Interviewer: The target is bacterial dTDP-4-dehydrorhamnose 3,5-epimerase, with this sequence: MKFTKTDIPGCFLIELSAFRDERGWFSRLFCQDTFLKEGIDFQVRQINQSMNKERHTFRGMHMQRPPFSEGKIVRCVSGAVQDFVLDLRLGSPTLLKTSSFHLSENDEKLLYIPKGIAHGFLTLEESSSLTYLHDTNYVPEAEFGVRFDDPAIDLILPYAIRNISEKDVSYPLLSDFKGFKI
The starting design is a minibinder of 64 residues: SISPARREELLAEAREINEGMFGHQTQELKARQRALRSAYPEVWEEASEEFHRAIDARGDRRRR

Computed backbone of the complex, before any changes:
Amino acid sequence: MKFTKTDIPGCFLIELSAFRDERGWFSRLFCQDTFLKEGIDFQVRQINQSMNKERHTFRGMHMQRPPFSEGKIVRCVSGAVQDFVLDLRLGSPTLLKTSSFHLSENDEKLLYIPKGIAHGFLTLEESSSLTYLHDTNYVPEAEFGVRFDDPAIDLILPYAIRNISEKDVSYPLLSDFKGFKI
Amino acid sequence: SISPARREELLAEAREINEGMFGHQTQELKARQRALRSAYPEVWEEASEEFHRAIDARGDRRRR
Repeated sequence: MKFTKTDIPGCFLIELSAFRDERGWFSRLFCQDTFLKEGIDFQVRQINQSMNKERHTFRGMHMQRPPFSEGKIVRCVSGAVQDFVLDLRLGSPTLLKTSSFHLSENDEKLLYIPKGIAHGFLTLEESSSLTYLHDTNYVPEAEFGVRFDDPAIDLILPYAIRNISEKDVSYPLLSDFKGFKI
Repeated sequence: SISPARREELLAEAREINEGMFGHQTQELKARQRALRSAYPEVWEEASEEFHRAIDARGDRRRR
């Protein structure tokens, strides 16, 4: 399991190490001790999965606001997505910056998203599915969202969106946003 | 207008940016894309359309 820093501080791309033989492969997706050695104290509280019927389906940009901030580990288990992160942390050198990653069922990668980072994705294949590990329970009152097209951020989509929820196009635009204290 | 040789150099740059943005969209790649798209929008559109066609063809083959 190899942790690679991204240009969003504290966000890591994680390459898995599979044990392979003629039957297939075995890969460890999570080990708390391994994450702790990398400075990540991640205690799983929930595991969720989404399935998206159509390609070019967008979900995001989502997080939970303090004091219910959440860290996430994301894996594409079927199909492929472009996975996006948006830094919303007060005092971060990358506040309001975005980055993205191609994740697919075949790439043996995870994405670690620290607290204070909003998450979203665009599906690149039909029937694309993500599995999420969360270190905090879902709190509906703490939901926070940013529109993909908010002029305060520079989110660049590889394809036009064909499917998006009413909720995800309805978030208020950011105005003089200074970030969340984490 | 630009020379055919210069146009090919710009297309090669645009293809490199498209490939990189598909894998891992960094701040550096976003800045390179913005600069190229602003200065040579027609070259960018050609390379981008070409890239997306190639990606779509790869996806179709995997589903066979």
Every structure and every binding outcome discussed here is computed; no laboratory measurement of affinity supports any of them. The first variant carries Ile55Tyr, in the binder's helix 3. How does it compare with the starting design?

Designer: It is more likely to bind, by the model, so it becomes the running best. Ile55 only grazes the target's Tyr159. Tyr55 lies against the target's His102 and Leu124 and hydrogen-bonds to His102. My inference is that a larger, aromatic side chain with a hydroxyl group can use a surface that isoleucine hardly reaches. Phe22 of the binder also gains contact with the target's Pro158 and Tyr159.

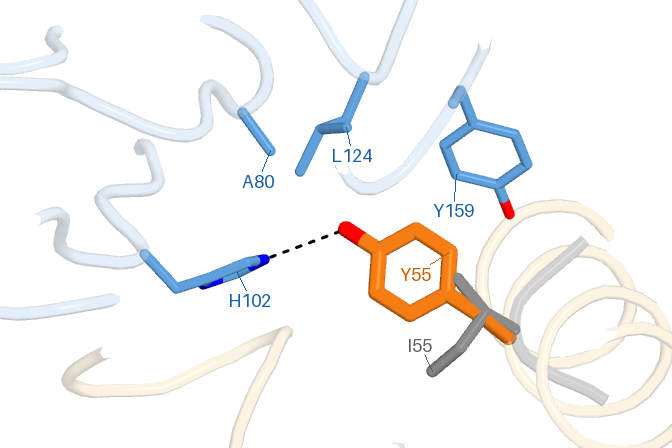
Close-up of Ile55Tyr, with the old side chain in gray, the new one in orange and the target's Ala80, His102, Leu124 and Tyr159 in blue. Dashes in these pictures mark polar contacts in a single prediction; the text counts only contacts that most of the models share.

Interviewer: Next comes Phe22Lys, in helix 1 of the binder. What does the model make of it?

Designer: This variant is far less likely to bind, by the model, and the running best stays as it is. Phe22 rests on the target's Pro158 and Tyr159. With lysine there, the prediction no longer settles on a trustworthy bound arrangement, so there are no new contacts to read. A likely reason is that a charged side chain is a poor substitute for a greasy one against proline and tyrosine.

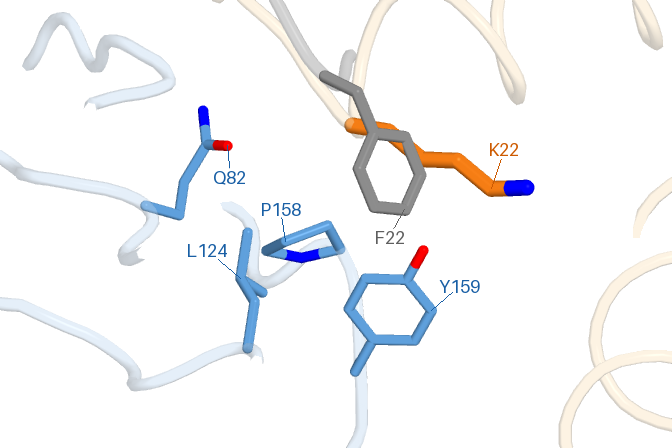
Close-up of Phe22Lys, with the target's Gln82, Leu124, Pro158 and Tyr159.

Interviewer: One residue along in the same helix, Gly23Asp puts a side chain where there was none. What happens?

Designer: By the model, binding becomes more likely, and Gly23Asp joins Ile55Tyr in the running best. Gly23 offers only its backbone, which bonds to the target's Gln82. Asp23 has a backbone pairing with His102, and its acidic side chain forms a salt bridge with the target's Lys109. Opposite charges attract, so that bridge may contribute. The evidence is mixed, though: Phe22 takes over the backbone bond to Gln82, while a few neighboring contacts disappear, including the bond from Gln27 to Asp7.

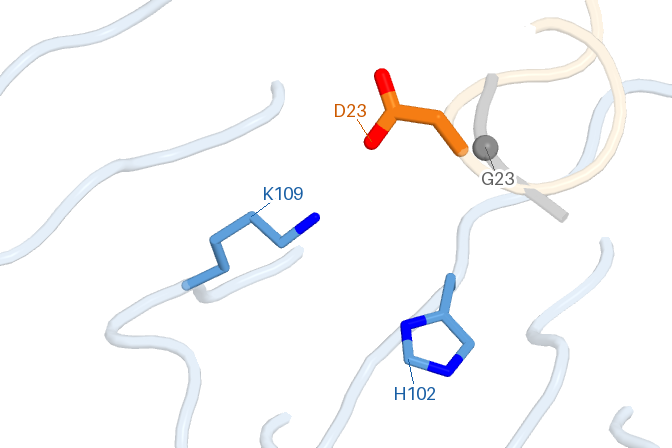
Close-up of Gly23Asp, with the target's His102 and Lys109.

Interviewer: In helix 3, Asp56Asn removes a negative charge but barely changes the side chain's size. Does the model notice?

Designer: Hardly: the variant is about as likely to bind as the running best, which is kept. Asp56 hydrogen-bonds to the target's Tyr159, whereas Asn56 makes only marginal contact with Tyr159 and Arg55. Meanwhile the binder's His52 gives up its bond to the backbone of Pro158 and forms one with Tyr159. That exchange may be why the loss at position 56 costs so little.

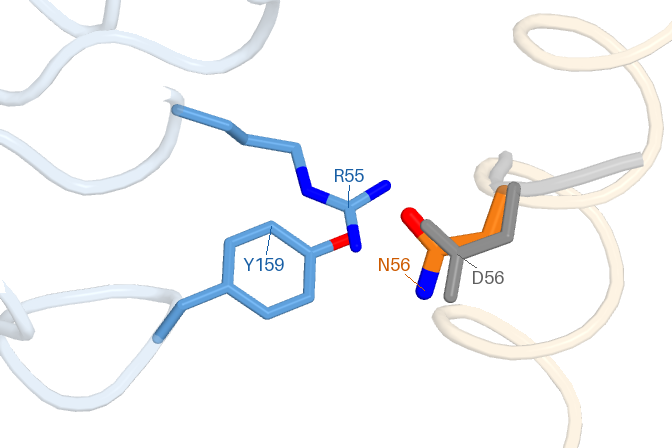
Close-up of Asp56Asn, with the target's Arg55 and Tyr159.

Interviewer: Now the loop after helix 1, where Gln25 sits. What about Gln25Lys?

Designer: The model rates this one far less likely to bind, and it is not carried forward. Gln25 is richly connected: its backbone bonds to the target's Ser99 and Ser100, and its side chain bonds to Ser100 and to the backbone of Ile156. Once lysine is in place, no dependable bound pose is predicted. Lysine is longer and positively charged, and I infer that this spot accommodates it badly.

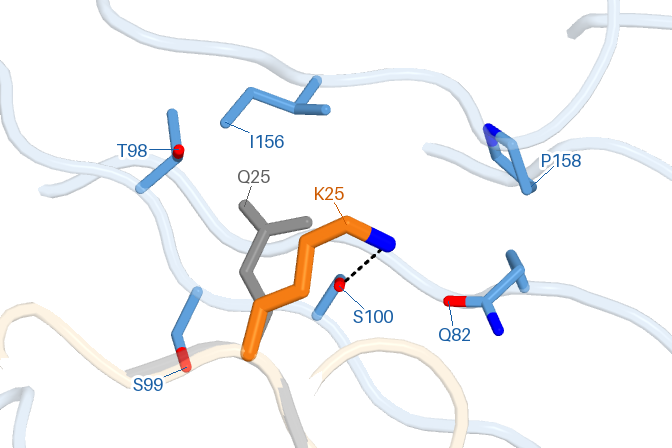
Close-up of Gln25Lys, with the target's Gln82, Thr98, Ser99, Ser100, Ile156 and Pro158.

Interviewer: And Gln25His, at the same position?

Designer: It too is far less likely to bind, by the model, so glutamine stays in the running best. Yet the pose looks much more orderly. His25 keeps the backbone bonds to Ser99 and Ser100 and the side-chain bond to Ser100, and it touches Ser99, Ser100 and Ile156. Only the bond to the backbone of Ile156 is gone. These contacts don't account for so large a drop, and I would leave it unexplained.

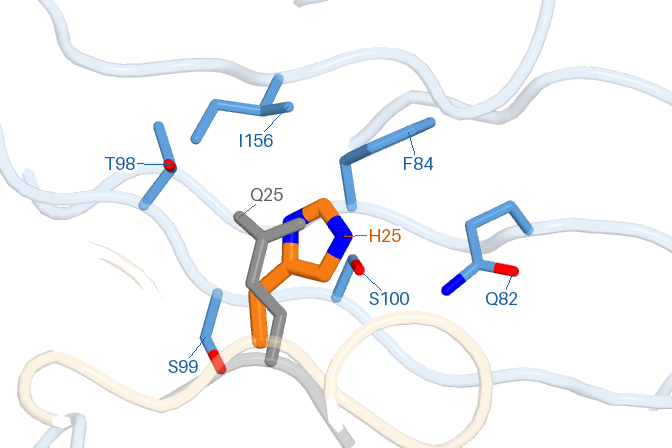
Close-up of Gln25His, with the target's Gln82, Phe84, Thr98, Ser99, Ser100 and Ile156.

Interviewer: Gln33Glu is in helix 2 and adds a negative charge. Where does that land?

Designer: Level with the running best, by the model, which therefore stays put. Gln33 leans on the target's Ile156, and Glu33 scarcely meets it. Elsewhere, Asp56 picks up contact with Tyr159. Position 33 has just one target neighbor to lose, so a small effect is unsurprising.

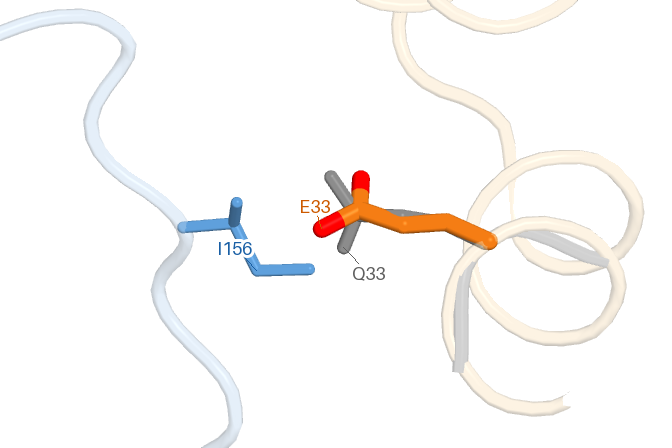
Close-up of Gln33Glu, with the target's Ile156.

Interviewer: Back to position 23, with Asp23Val. This removes the acid facing Lys109. What is the result?

Designer: The variant is about as likely to bind, by the model, and the running best keeps its aspartate. Val23 loses both the salt bridge with Lys109 and the backbone pairing with His102, leaving only faint contact with Ser100, Phe101 and His102. Gln27 regains a bond to Asp7, and Thr26 now touches Asp7. So the salt bridge looks dispensable. Perhaps the earlier gain owed more to replacing glycine, a flexible residue that suits helices poorly.

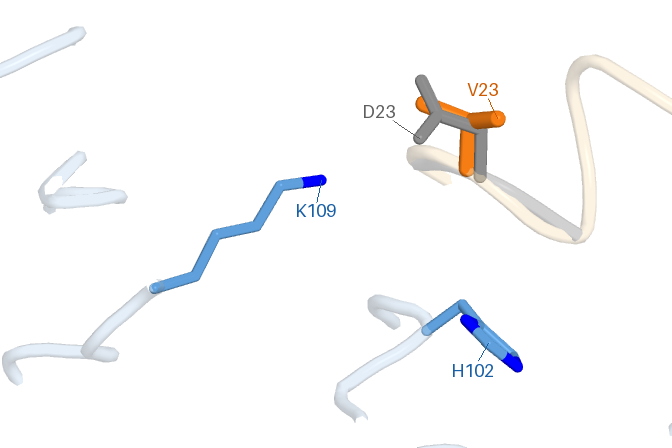
Close-up of Asp23Val, with the target's His102 and Lys109.

Interviewer: Tyr55Asp revisits helix 3, exchanging the aromatic ring for a short acid. How does it do?

Designer: By the model, it is less likely to bind, so Tyr55 remains. The tyrosine rests on the target's Leu124 and Tyr159. Asp55 keeps Tyr159 and gains a salt bridge with the target's Arg55, but loses Leu124. Asp56 also drops its bond to Tyr159, and the binder's Arg63 ends up near the target's Arg162, like charge beside like. I infer that the new salt bridge doesn't make up for the lost aromatic bulk.

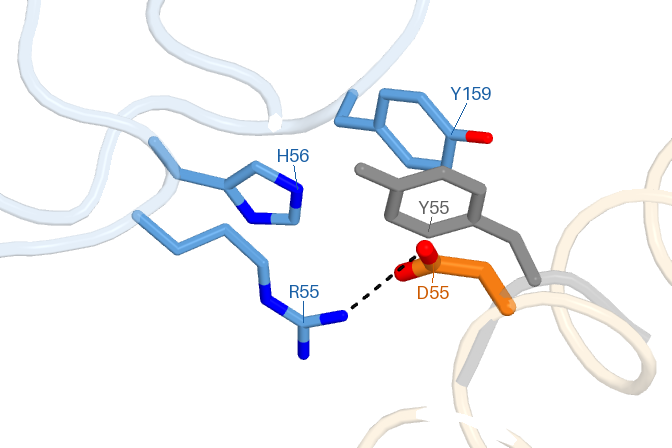
Close-up of Tyr55Asp, with the old binder laid onto the new pose and the target's Arg55, His56 and Tyr159.

Interviewer: Near the end of helix 3, Arg62Gly deletes a whole charged side chain. What does that do?

Designer: Very little: binding is about as likely, by the model, and the running best is unchanged. Arg62 forms salt bridges with the target's Glu105 and Glu125, while Gly62 has no lasting contact at all. One plausible reason is that charged groups surrounded by water often gain little from pairing, because they must give up some of that water.

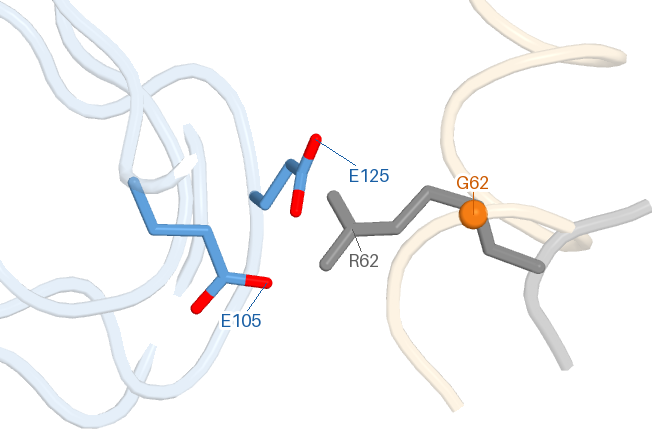
Close-up of Arg62Gly, with the target's Glu105 and Glu125.

Interviewer: Glu28Gln, in helix 2, neutralizes an acid. Does it matter?

Designer: Not noticeably. The model finds it about as likely to bind, and Glu28 is retained. Glu28 comes only marginally near the target's Asp7, and Gln28 has no stable partner. With so little contact to begin with, there is little to change.

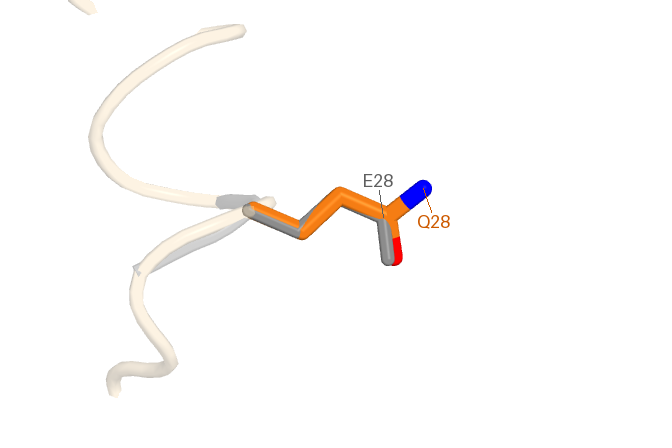
Close-up of Glu28Gln, where no target residue is close enough to be drawn.

Interviewer: Position 62 again, this time with Arg62Ser. Does a small polar residue behave differently from glycine?

Designer: No, it is also about as likely to bind as the running best, by the model, and arginine stays. Ser62 gives up the same salt bridges with Glu105 and Glu125 and finds no steady contact in return. Two different replacements now agree that this pairing adds little to the prediction.

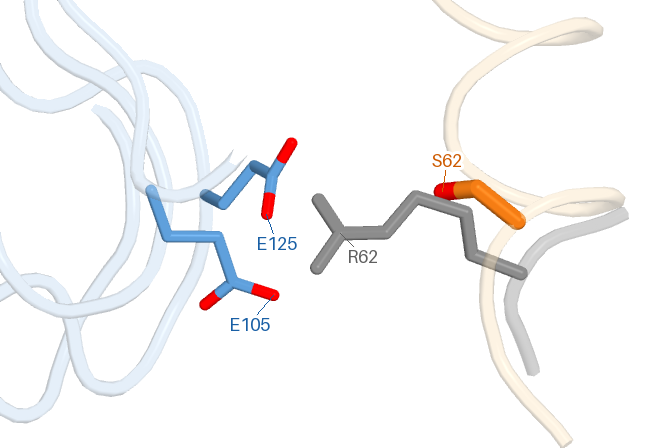
Close-up of Arg62Ser, with the target's Glu105 and Glu125.

Interviewer: Gln27Met puts a greasy side chain into helix 2 in place of a polar one. The outcome?

Designer: About as likely to bind, by the model, so the running best holds. Gln27 touches Lys97, and its side chain bonds to the backbone of Thr98. Met27 can't make that bond, but it reaches Asp7, Thr94 and Lys97, and the backbone bond to Asp7 survives. The wider contact may offset the missing hydrogen bond.

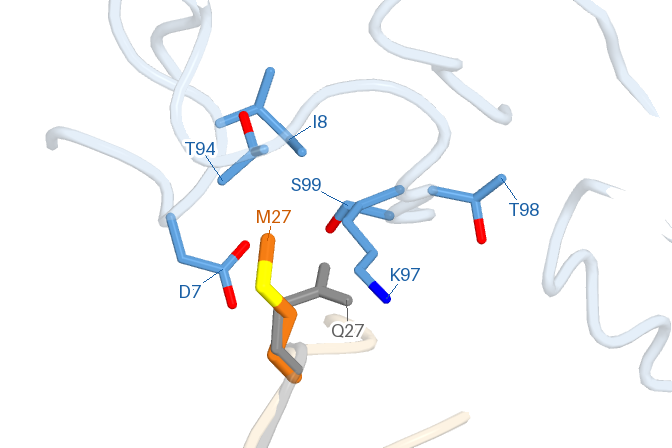
Close-up of Gln27Met, with the target's Asp7, Ile8, Thr94, Lys97, Thr98 and Ser99.

Interviewer: His52Glu is in helix 3, one turn before Asp56. What does the acid do there?

Designer: It makes the variant less likely to bind, by the model, and His52 is kept. The histidine bonds to the backbone of Pro158 and lies against Tyr159; Glu52 retains only Tyr159. Asp56 loses its bond to Tyr159 as well, although Tyr55 gains contacts with the target's Arg55 and His56. The missing Pro158 bond is at best a partial explanation, since Asp56Asn also loses it at no clear cost.

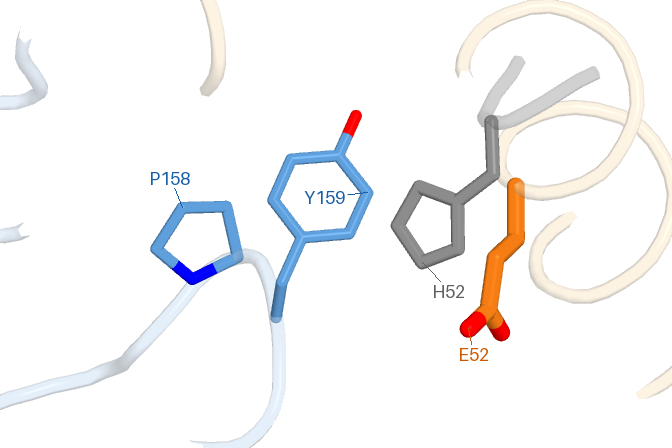
Close-up of His52Glu, with the target's Pro158 and Tyr159.

Interviewer: Gln25Glu returns to the loop with a side chain of nearly the same shape, now negatively charged. How does the model see it?

Designer: As more likely to bind, so Gln25Glu enters the running best. Glu25 keeps the backbone bonds to Ser99 and Ser100 and the side-chain bond to Ser100, and also touches Ser99. It loses the bond to the backbone of Ile156, so that bond is evidently not essential. Negative charge may suit this spot, which would fit the poor showing of lysine, but the contacts reveal no partner for it.

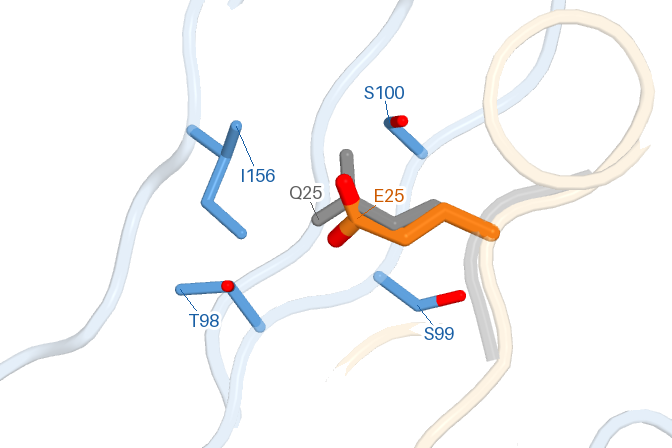
Close-up of Gln25Glu, with the target's Thr98, Ser99, Ser100 and Ile156.

Interviewer: And Phe22Met, which keeps position 22 greasy but gives up the ring?

Designer: It comes out about as likely to bind, by the model, and Phe22 stays. Met22 preserves the backbone bonds to Gln82 and His102 and still touches His102, but loses Leu124 and Pro158. Tyr55 gains contact with Tyr159. Set beside Phe22Lys, this suggests that the position needs a greasy side chain more than an aromatic one.

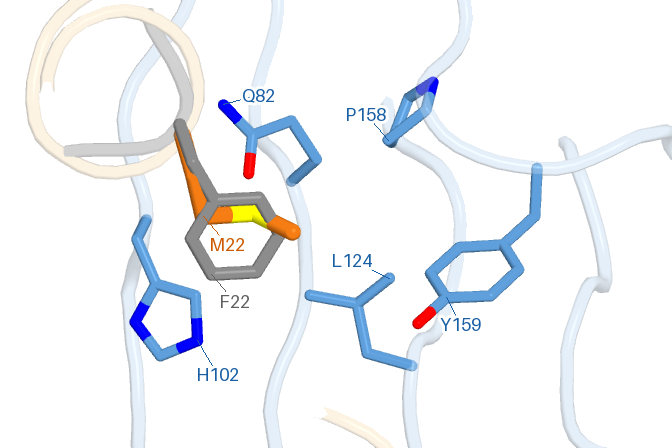
Close-up of Phe22Met, with the target's Gln82, His102, Leu124, Pro158 and Tyr159.

Interviewer: So which design finishes as the overall best?

Designer: The one carrying Ile55Tyr, Gly23Asp and Gln25Glu. It is far more likely to bind than the starting design, by the model, and its predicted interface is confident. Whether it binds in reality is unknown. Its sequence is: SISPARREELLAEAREINEGMFDHETQELKARQRALRSAYPEVWEEASEEFHRAYDARGDRRRR

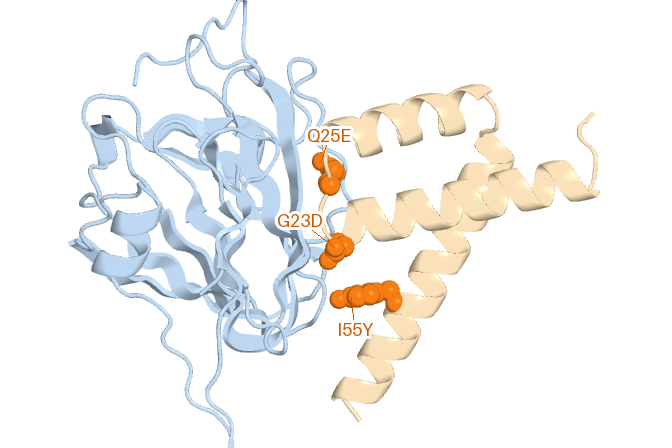
The whole final complex, with the target in pale blue, the binder in pale orange and the side chains that differ from the start as orange spheres.

Interviewer: What, then, does this target want from a binder?

Designer: The predictions favor a greasy side chain at position 22, against His102, Leu124 and Pro158: phenylalanine and methionine both serve, and lysine is one to avoid. At position 55 they favor tyrosine, which meets His102 and Leu124, over isoleucine or aspartate.

In the loop, position 25 is the most exacting. Glutamate is preferred to glutamine beside Ser99 and Ser100, while lysine and histidine fare badly, the latter for reasons the contacts don't show. At position 23, aspartate beats glycine, but valine matches aspartate, so a salt bridge with Lys109 seems optional. Histidine at position 52, near Pro158 and Tyr159, is favored over glutamate.

Positions 27, 28, 33, 56 and 62 tolerate the changes tried, even where a hydrogen bond or salt bridge disappears. The broader lesson is to secure the greasy and aromatic contacts and the loop beside the serines first, and not to count on salt bridges at the rim. Met21, His24 and Lys30 also touch the target in the final model, but no variant tests them, so their importance remains open.